Substitutions in a minibinder against a bacterial C4-type zinc ribbon domain-containing protein

Target sequence: MQVPTEDLAVLLQMQTIDLEARQCQNDLEALPQRQIILQARAKKKQIEEKNVEIRKFFEASDNRCRMLSEEDSGLAEKQRRLQAEIEELKGDYRSVESRTRDLNGIAKRRATLEEQLSSALDELARIEDMQKKILLMLEAINKKEAEATEGFIKEGGQLKARIAACEADRQKLAQRLPADLSRDYDKIMKRTKGVAVAMLTEKACGACRSTIEPGRLSELRRQGNVVHCPHCQRLLILHS

Starting binder sequence: SDLKELLREELEERRADRRRRDSSGGSPYDRRFRRRLNRFMDDLLELMIDFVDDDGDPDFEEVFEQFAEDEDDRRRRR

Predicted structure:
Amino acid sequence: MQVPTEDLAVLLQMQTIDLEARQCQNDLEALPQRQIILQARAKKKQIEEKNVEIRKFFEASDNRCRMLSEEDSGLAEKQRRLQAEIEELKGDYRSVESRTRDLNGIAKRRATLEEQLSSALDELARIEDMQKKILLMLEAINKKEAEATEGFIKEGGQLKARIAACEADRQKLAQRLPADLSRDYDKIMKRTKGVAVAMLTEKACGACRSTIEPGRLSELRRQGNVVHCPHCQRLLILHS
Amino acid sequence: SDLKELLREELEERRADRRRRDSSGGSPYDRRFRRRLNRFMDDLLELMIDFVDDDGDPDFEEVFEQFAEDEDDRRRRR
Repeated sequence: MQVPTEDLAVLLQMQTIDLEARQCQNDLEALPQRQIILQARAKKKQIEEKNVEIRKFFEASDNRCRMLSEEDSGLAEKQRRLQAEIEELKGDYRSVESRTRDLNGIAKRRATLEEQLSSALDELARIEDMQKKILLMLEAINKKEAEATEGFIKEGGQLKARIAACEADRQKLAQRLPADLSRDYDKIMKRTKGVAVAMLTEKACGACRSTIEPGRLSELRRQGNVVHCPHCQRLLILHS
Repeated sequence: SDLKELLREELEERRADRRRRDSSGGSPYDRRFRRRLNRFMDDLLELMIDFVDDDGDPDFEEVFEQFAEDEDDRRRRR
């Protein structure tokens, strides 16, 4: 086909724009922030599951501490009442002796309860310390997700805007070409890896690098200054 | 690297403390509860160590530096 020099420039410029748009699309898909966000969300889910589980440990341990403290308080009141009874029973040594024996039993039970409560309080403190660590971990994960999200919006937005600009410019250029040439370019561009137009370079197609025999090249030149490469079917510019 | 070593030292300290306390008496319920809790604590600490190994992320280094500071304060109270 015979194509004016102005239309050859338009065709090459369309390809430059389409290659840039494809590179921007590849860059958009390769942005590291997407994987960072997905990994942060997965880590957050794991930590939130641990947070649910440790809350159950806290409730059980806190309840244990409360039960031990309440039993000790009850024994303390009983001990106080027995002491008052002993003071009222002066001279009745059998009744005093009985209450003194009861006081000794209460004192032994309270000593056991103190040891158990001390251990349970230590356990509860360890649970609370780990709950604090979980909260600090969630804060760091949320910060990482937020920073990656902000970076993705900024860099991804710039790439999407560039792709949209390329598509608009390309559409303007395509309107300046004969409709059949523009359709042929689009068909080849979709079929190839984004190279639809090549120059003839040293008797070879500039895209597929296949040499064209001199006799066949002379035949193609009779068709005009733009032909289909006999090897790759790309638009081949024979000018120069 | 110093942060990973601090976390591993904390894990070993908790295991050593358990070995010292396991000889003490208590109800079967209390012993089962403590065993479950200790296993959970170890699993969680190992998860935290793995998060540092996975990412090498400066934000996680800030978190683990706070863990190290809190652990030093706890050691002084003991």

The site spans two helical stretches of the target, K43 to R64 and E123 to K144. Nonpolar residues, including I47, I54, F57, I127, M130, I134 and M137, lie among charged ones such as K43, R64, R126 and K144. The 78-residue binder has three helices and meets the site mainly through the second and third. All structures and effects here come from a prediction model, and real binding may differ. Every substitution is in the binder, and each variant is built on and compared with the current lead, initially the starting design.

1. The variant combines R8E, L37M, M41I and D70A. R8 has no steady partner, L37 touches target F57, E123 and I127, M41 touches target I127 and M130, and D70 pairs with target K132. The result is predicted to bind better and becomes the current lead. M37 keeps the leucine's partners, I41 keeps only M130, and E8 and A70 make no steady contact. Binder R34 gains a salt bridge to target E123, which may help, but no single substitution can be credited.

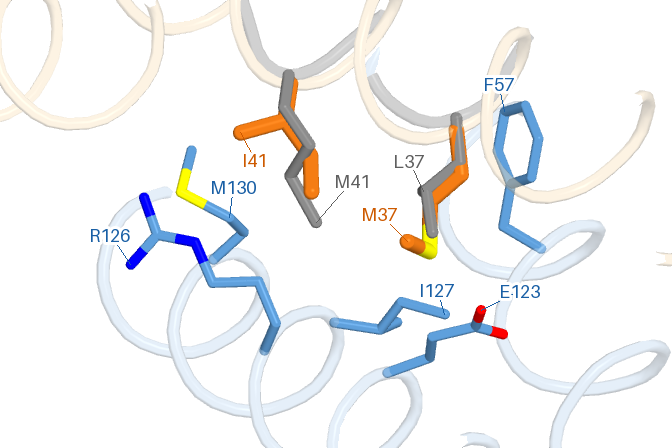
L37M and M41I near target F57, I127 and M130, with old side chains gray, new ones orange and target residues blue. Only one of the repeated predictions is pictured each time, with dashes for its possible hydrogen bonds; a bond that most other predictions lack is treated as absent in the text.

2. Next come F33L, L47V, F60G and R74L. On the target, F33 rests against F57 and A60, L47 against Q46 and K50, and F60 against M137 and A140, while R74 lies near the like-charged R126. Predicted binding is worse. L33, V47 and L74 only graze the target, and G60 has no steady contact. Shrinking several nonpolar side chains together probably leaves the interface underfilled.

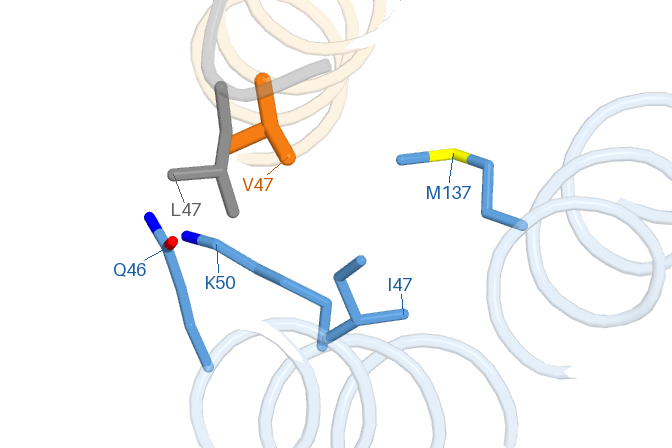
L47V beside target Q46, I47, K50 and M137.

3. D54E and R74Y replace an aspartate that just reaches target K43 and the arginine near target R126. This variant is predicted to bind better and takes over as the current lead, carrying both substitutions forward. The longer E54 packs against K43 and forms a salt bridge with it, while Y74 lies against R126. Trading a repulsion for a ring contact plausibly helps, as may the new contacts of binder F33 with target E123 and I127, and binder M37 with target M130.

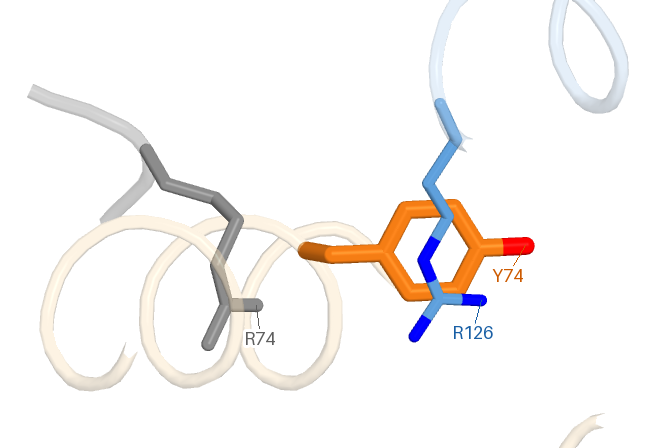
R74Y beside target R126, with the old binder overlaid on the new pose.

4. F33W enlarges the ring that touches target F57, A60, E123 and I127, and Y74R restores arginine where tyrosine meets target R126. The pair is predicted to bind worse. The binder shifts, W33 trades E123 and I127 for target S61, and R74 only brushes target D129. Position 33 no longer spans both target stretches, a possible cost alongside the lost tyrosine contact.

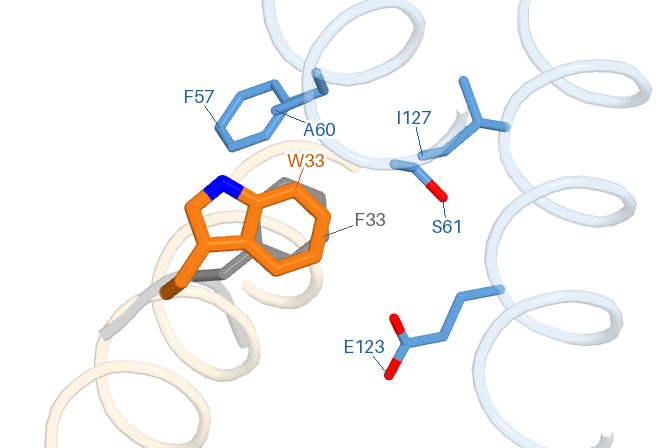
F33W among target F57, A60, S61, E123 and I127.

5. The substitutions are R14N, F33P, L47I and E71K. R14 sits near target R126, E71 forms a salt bridge with it, F33 spans target F57 and I127, and L47 touches target Q46 and K50. The model expects worse binding. In a shifted pose, N14 hydrogen-bonds to R126, but P33 has no steady contact, K71 loses the bridge and binder I47 keeps only K50. Proline also lacks the backbone NH that a helix normally uses, so it may disturb helix 2.

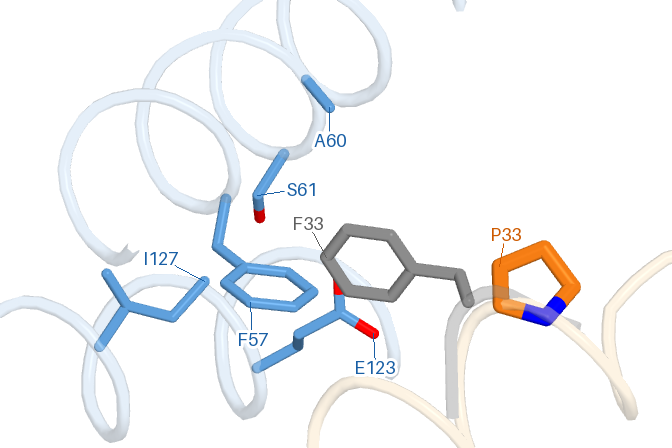
F33P near target F57, A60, E123 and I127.

6. This variant carries F33S, R36V, D55Y and F67V. F33 and R36 share target F57, the loop residue D55 pairs with target K43 and K144, and F67 covers target M130 and K133. It is predicted to bind far worse. The binder moves, and S33 and V67 make no steady contact. V36 still meets F57, and Y55 lies against target K43 and I141 without salt bridges. Losing aromatic packing and charge pairing together likely explains the drop.

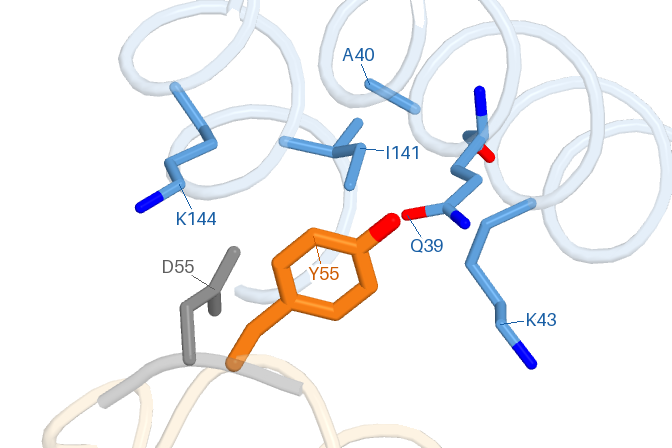
D55Y near target K43, I141 and K144, with the old binder overlaid on the new pose.

7. F33W is now paired with L47I, changing the ring at target F57 and I127 and the leucine at target Q46 and K50. Binding is predicted to be worse. W33 hydrogen-bonds to target E123 but loses I127, and binder I47 loses Q46. Both tryptophan variants give up I127, which suggests that the larger ring fits less well, though the isoleucine may share the cost.

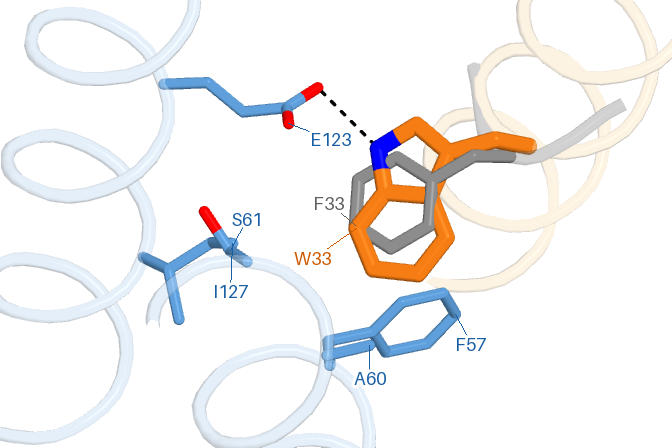
F33W with target F57, A60, E123 and I127.

8. D30W, F51W, F67W and A70K come together. Among target residues, D30 pairs with R64, F51 touches K43, Q46 and I47, F67 touches M130 and K133, and A70 grazes D129. The prediction is for worse binding. W30 leans on R64 without a salt bridge, W51 adds target M137 and I141, W67 moves to target L136, and K70 has no steady partner. The binder is displaced and its F33 loses target E123 and I127, so the added bulk may spoil the fit elsewhere.

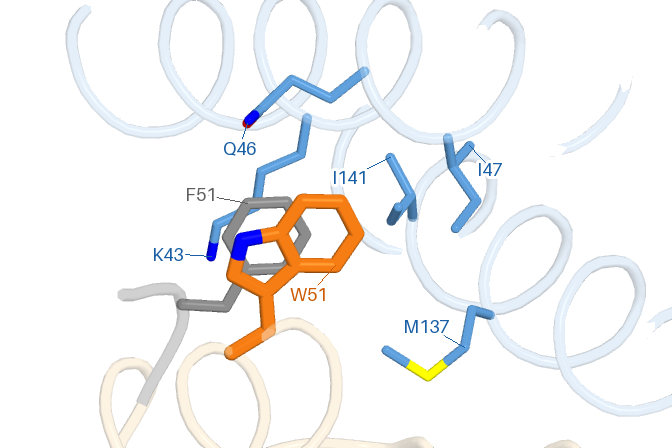
F51W among target K43, Q46, I47, M137 and I141.

9. D43E and D59E lengthen two acids, one just reaching target K50 and the other paired with target K143. Predicted binding is about the same, and the current lead stays. E59 keeps its salt bridge. E43 gains one with K50 but also approaches the like-charged target E53, so attraction and repulsion may cancel.

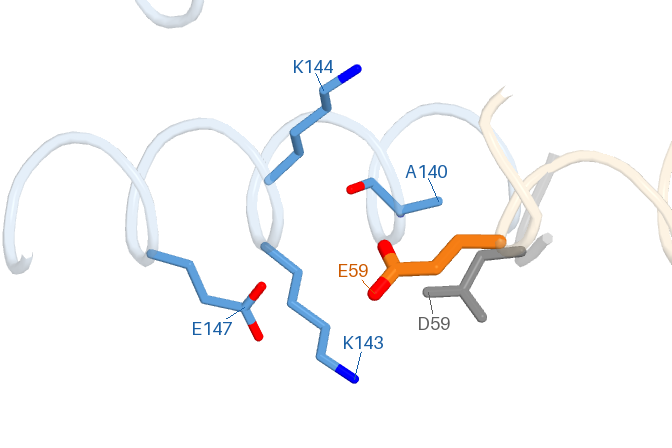
D59E near target A140, K143, K144 and E147.

10. R36D and E54Q alter the arginine against target F57 and the glutamate paired with target K43. The variant is predicted to bind about as well as the current lead and is not kept. D36 still touches F57, and Q54 still packs against K43 without a salt bridge. Reaching K43 may therefore matter more at position 54 than carrying a charge.

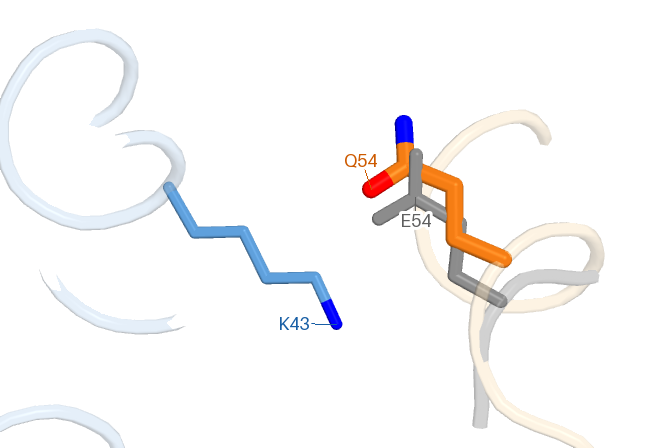
E54Q beside target K43.

11. M37I and F60V change the methionine on target F57, I127 and M130 and the ring on target I47, M137, A140 and I141. Predicted binding hardly changes, so neither is carried forward. I37 retains the methionine's partners, while V60 keeps only A140. Binder M48, V63 and F67 all pick up target M137, which perhaps compensates for the missing ring.

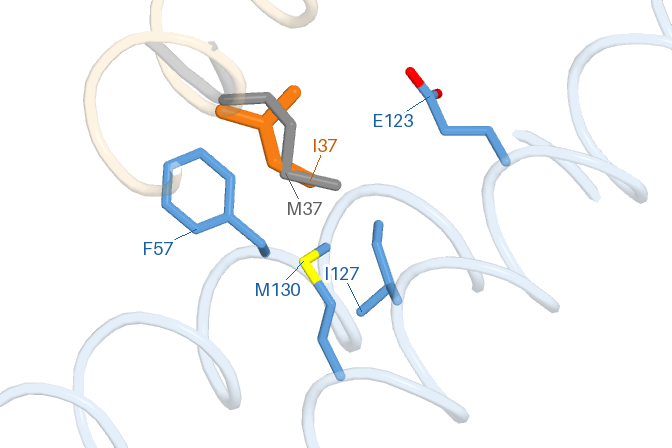
M37I among target F57, E123, I127 and M130.

12. R36F and V63Y put rings in place of the arginine at target F57 and the valine at target K133 and L136. Here the model predicts far worse binding. F36 reaches target E53, I54 and F57, while Y63 keeps only L136. Binder M37 loses target F57 and binder F33 loses target A60, suggesting that the extra bulk disrupts existing packing.

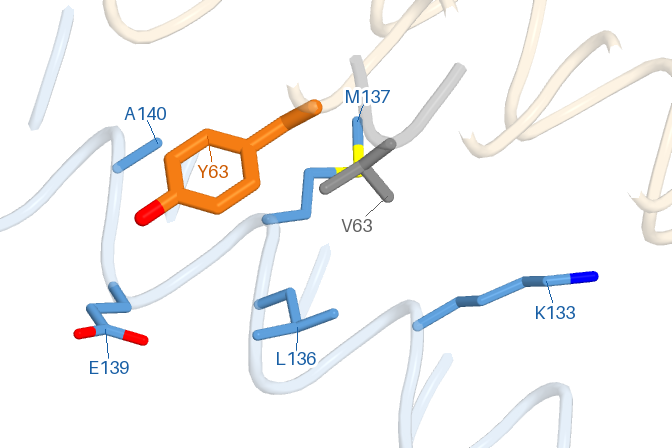
V63Y near target K133, L136, M137 and A140.

13. The variant has D30N, I41L, E54M and F60Y. D30 and E54 pair with target R64 and K43, I41 touches target M130, and F60 covers target I47, M137, A140 and I141. It is expected to bind far worse. In an altered pose, N30 hydrogen-bonds to R64 and L41 keeps M130, but M54 has no steady contact and Y60 loses I47 and I141. The tyrosine hydroxyl may suit this nonpolar patch poorly, and the lost polar pairings could add to the cost.

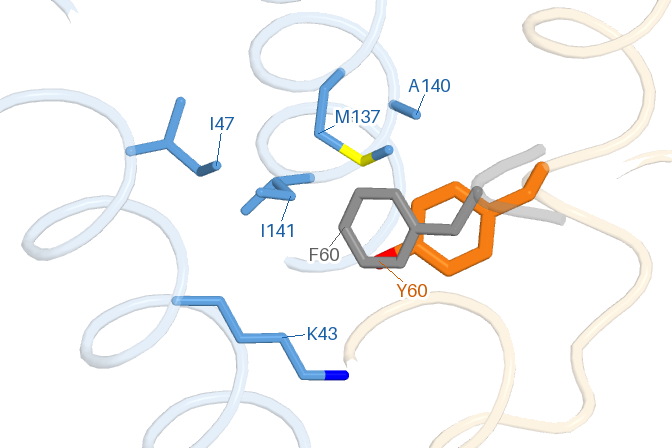
F60Y near target I47, M137, A140 and I141.

14. D43T, F51M, D55G and V63E are introduced. On the target, D43 grazes K50, F51 touches K43, Q46 and I47, D55 pairs with K43 and K144, and V63 touches K133 and L136. Far worse binding is predicted, with the binder repositioned. T43 still grazes K50, M51 keeps the ring's partners and adds target M137, and E63 turns to target A140 and K143. G55 cannot form salt bridges and may loosen the loop, a plausible part of the loss.

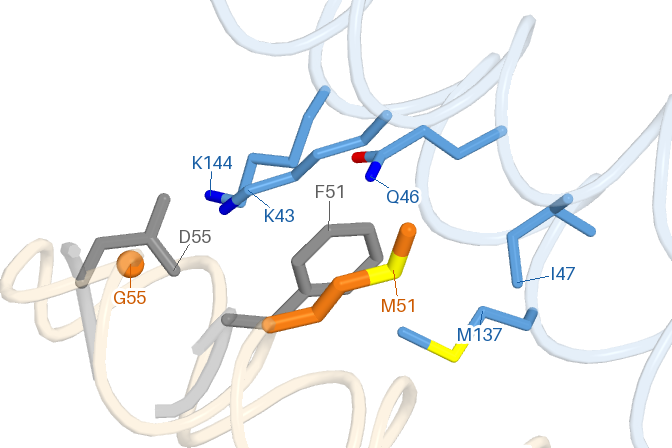
F51M and D55G near target K43, Q46, I47, M137 and K144.

15. This set is L47F, F51K, D59N and Q66F. L47 touches target Q46 and K50, F51 touches target K43, Q46 and I47, D59 pairs with target K143, and Q66 grazes target K133. The combination is predicted to bind far worse. F47 adds target I47, but K51 leaves it and hydrogen-bonds to K43 and Q46. N59 loses the salt bridge and F66 has no steady partner. Swapping a ring for a positive charge on this lysine-rich surface is probably unfavorable.

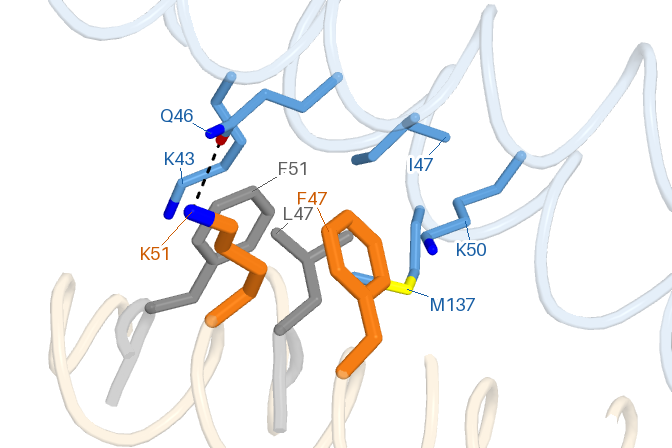
F51K and L47F among target K43, Q46, I47, K50 and M137.

16. F33H and M37W change neighbors on helix 2 that both touch target F57 and I127. Predicted binding becomes far worse. The more polar H33 retains only a hydrogen bond to target E123. W37 spreads onto target I54 and R126, while binder F40 and L44 lose target I134 and binder I41 loses target M130. The tryptophan may be wedging the helix away from the target's nonpolar surface.

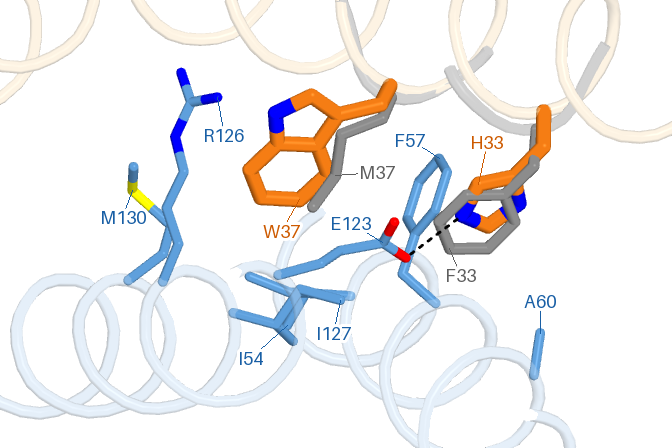
M37W and F33H near target I54, F57, E123, I127 and M130.

17. I41A, L47N, E54M and F60Y are combined. Their original target partners are M130 for I41, Q46 and K50 for L47, K43 for E54, and I47, M137, A140 and I141 for F60. The model expects far worse binding. The binder settles differently, with A41 still on M130, N47 hydrogen-bonded to K43, M54 on target Q39 and Y60 on A140 alone. Binder F51 also loses target I47, so weakened nonpolar packing is a likely cause.

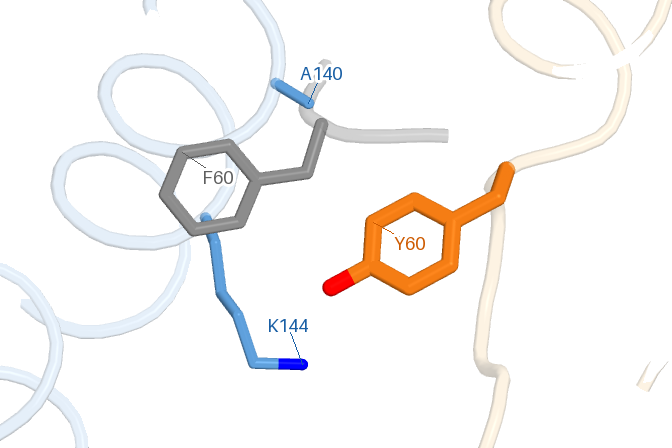
F60Y near target A140 and K144, with the old binder overlaid on the new pose.

18. M48A and D55Y replace a methionine that brushes target M137 and the aspartate between target K43 and K144. This variant is predicted to bind worse. A48 packs against M137, and Y55 against target K43 and I141. The loop's salt bridges disappear, as in every replacement of D55, and they seem the likelier cost, although the alanine's effect cannot be separated.

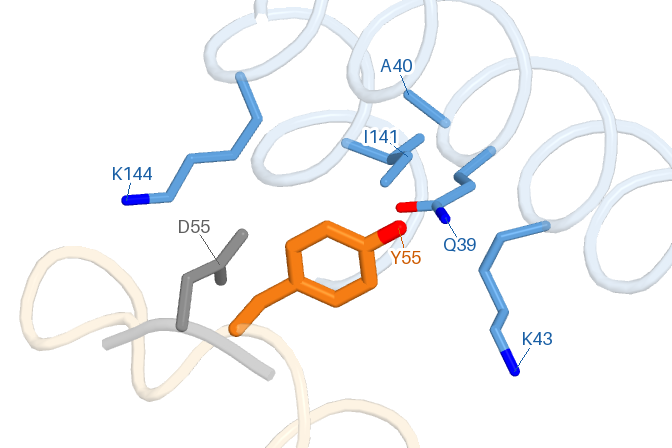
D55Y near target K43, I141 and K144, with the old binder overlaid on the new pose.

The best design overall is variant 3, which carries R8E, L37M, M41I, D54E, D70A and R74Y. It is predicted to bind far better than the starting design, with a confidently modelled interface.

Final binder sequence: SDLKELLEEELEERRADRRRRDSSGGSPYDRRFRRRMNRFIDDLLELMIDFVDEDGDPDFEEVFEQFAEAEDDYRRRR

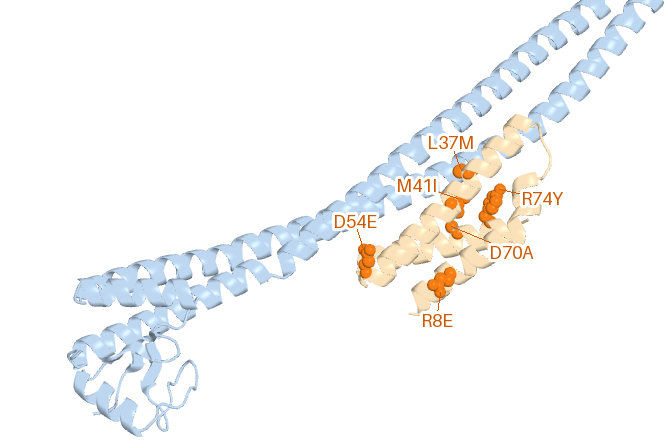
The final complex, with the target pale blue, the binder pale orange and side chains that differ from the start as orange spheres.

The predictions favor a well-fitted nonpolar face edged by acids, though substitutions always come in groups and individual roles remain inferences. On binder helix 2, they favor phenylalanine at 33 across target F57 and I127, methionine or isoleucine at 37, and L47 and F51 near target Q46 and I47. Every variant that changes 33, 47 or 51 is predicted to bind worse. Binder F40 and L44 cover target I134 and I41 covers target M130, although 40 and 44 are never varied. On helix 3, the predictions favor a compact V63, F67 against target M130 and K133, and a nonpolar residue at 60, where valine is tolerated alongside M37I.

At the edges, the favored binder keeps D55 between target K43 and K144, acids facing target R64, R126 and K143, glutamate or glutamine at 54, and tyrosine at 74 against target R126. The changes to avoid are tryptophan in the packed face, small or polar replacements for F33, tyrosine at 60 or 63, and loss of the loop's negative charge.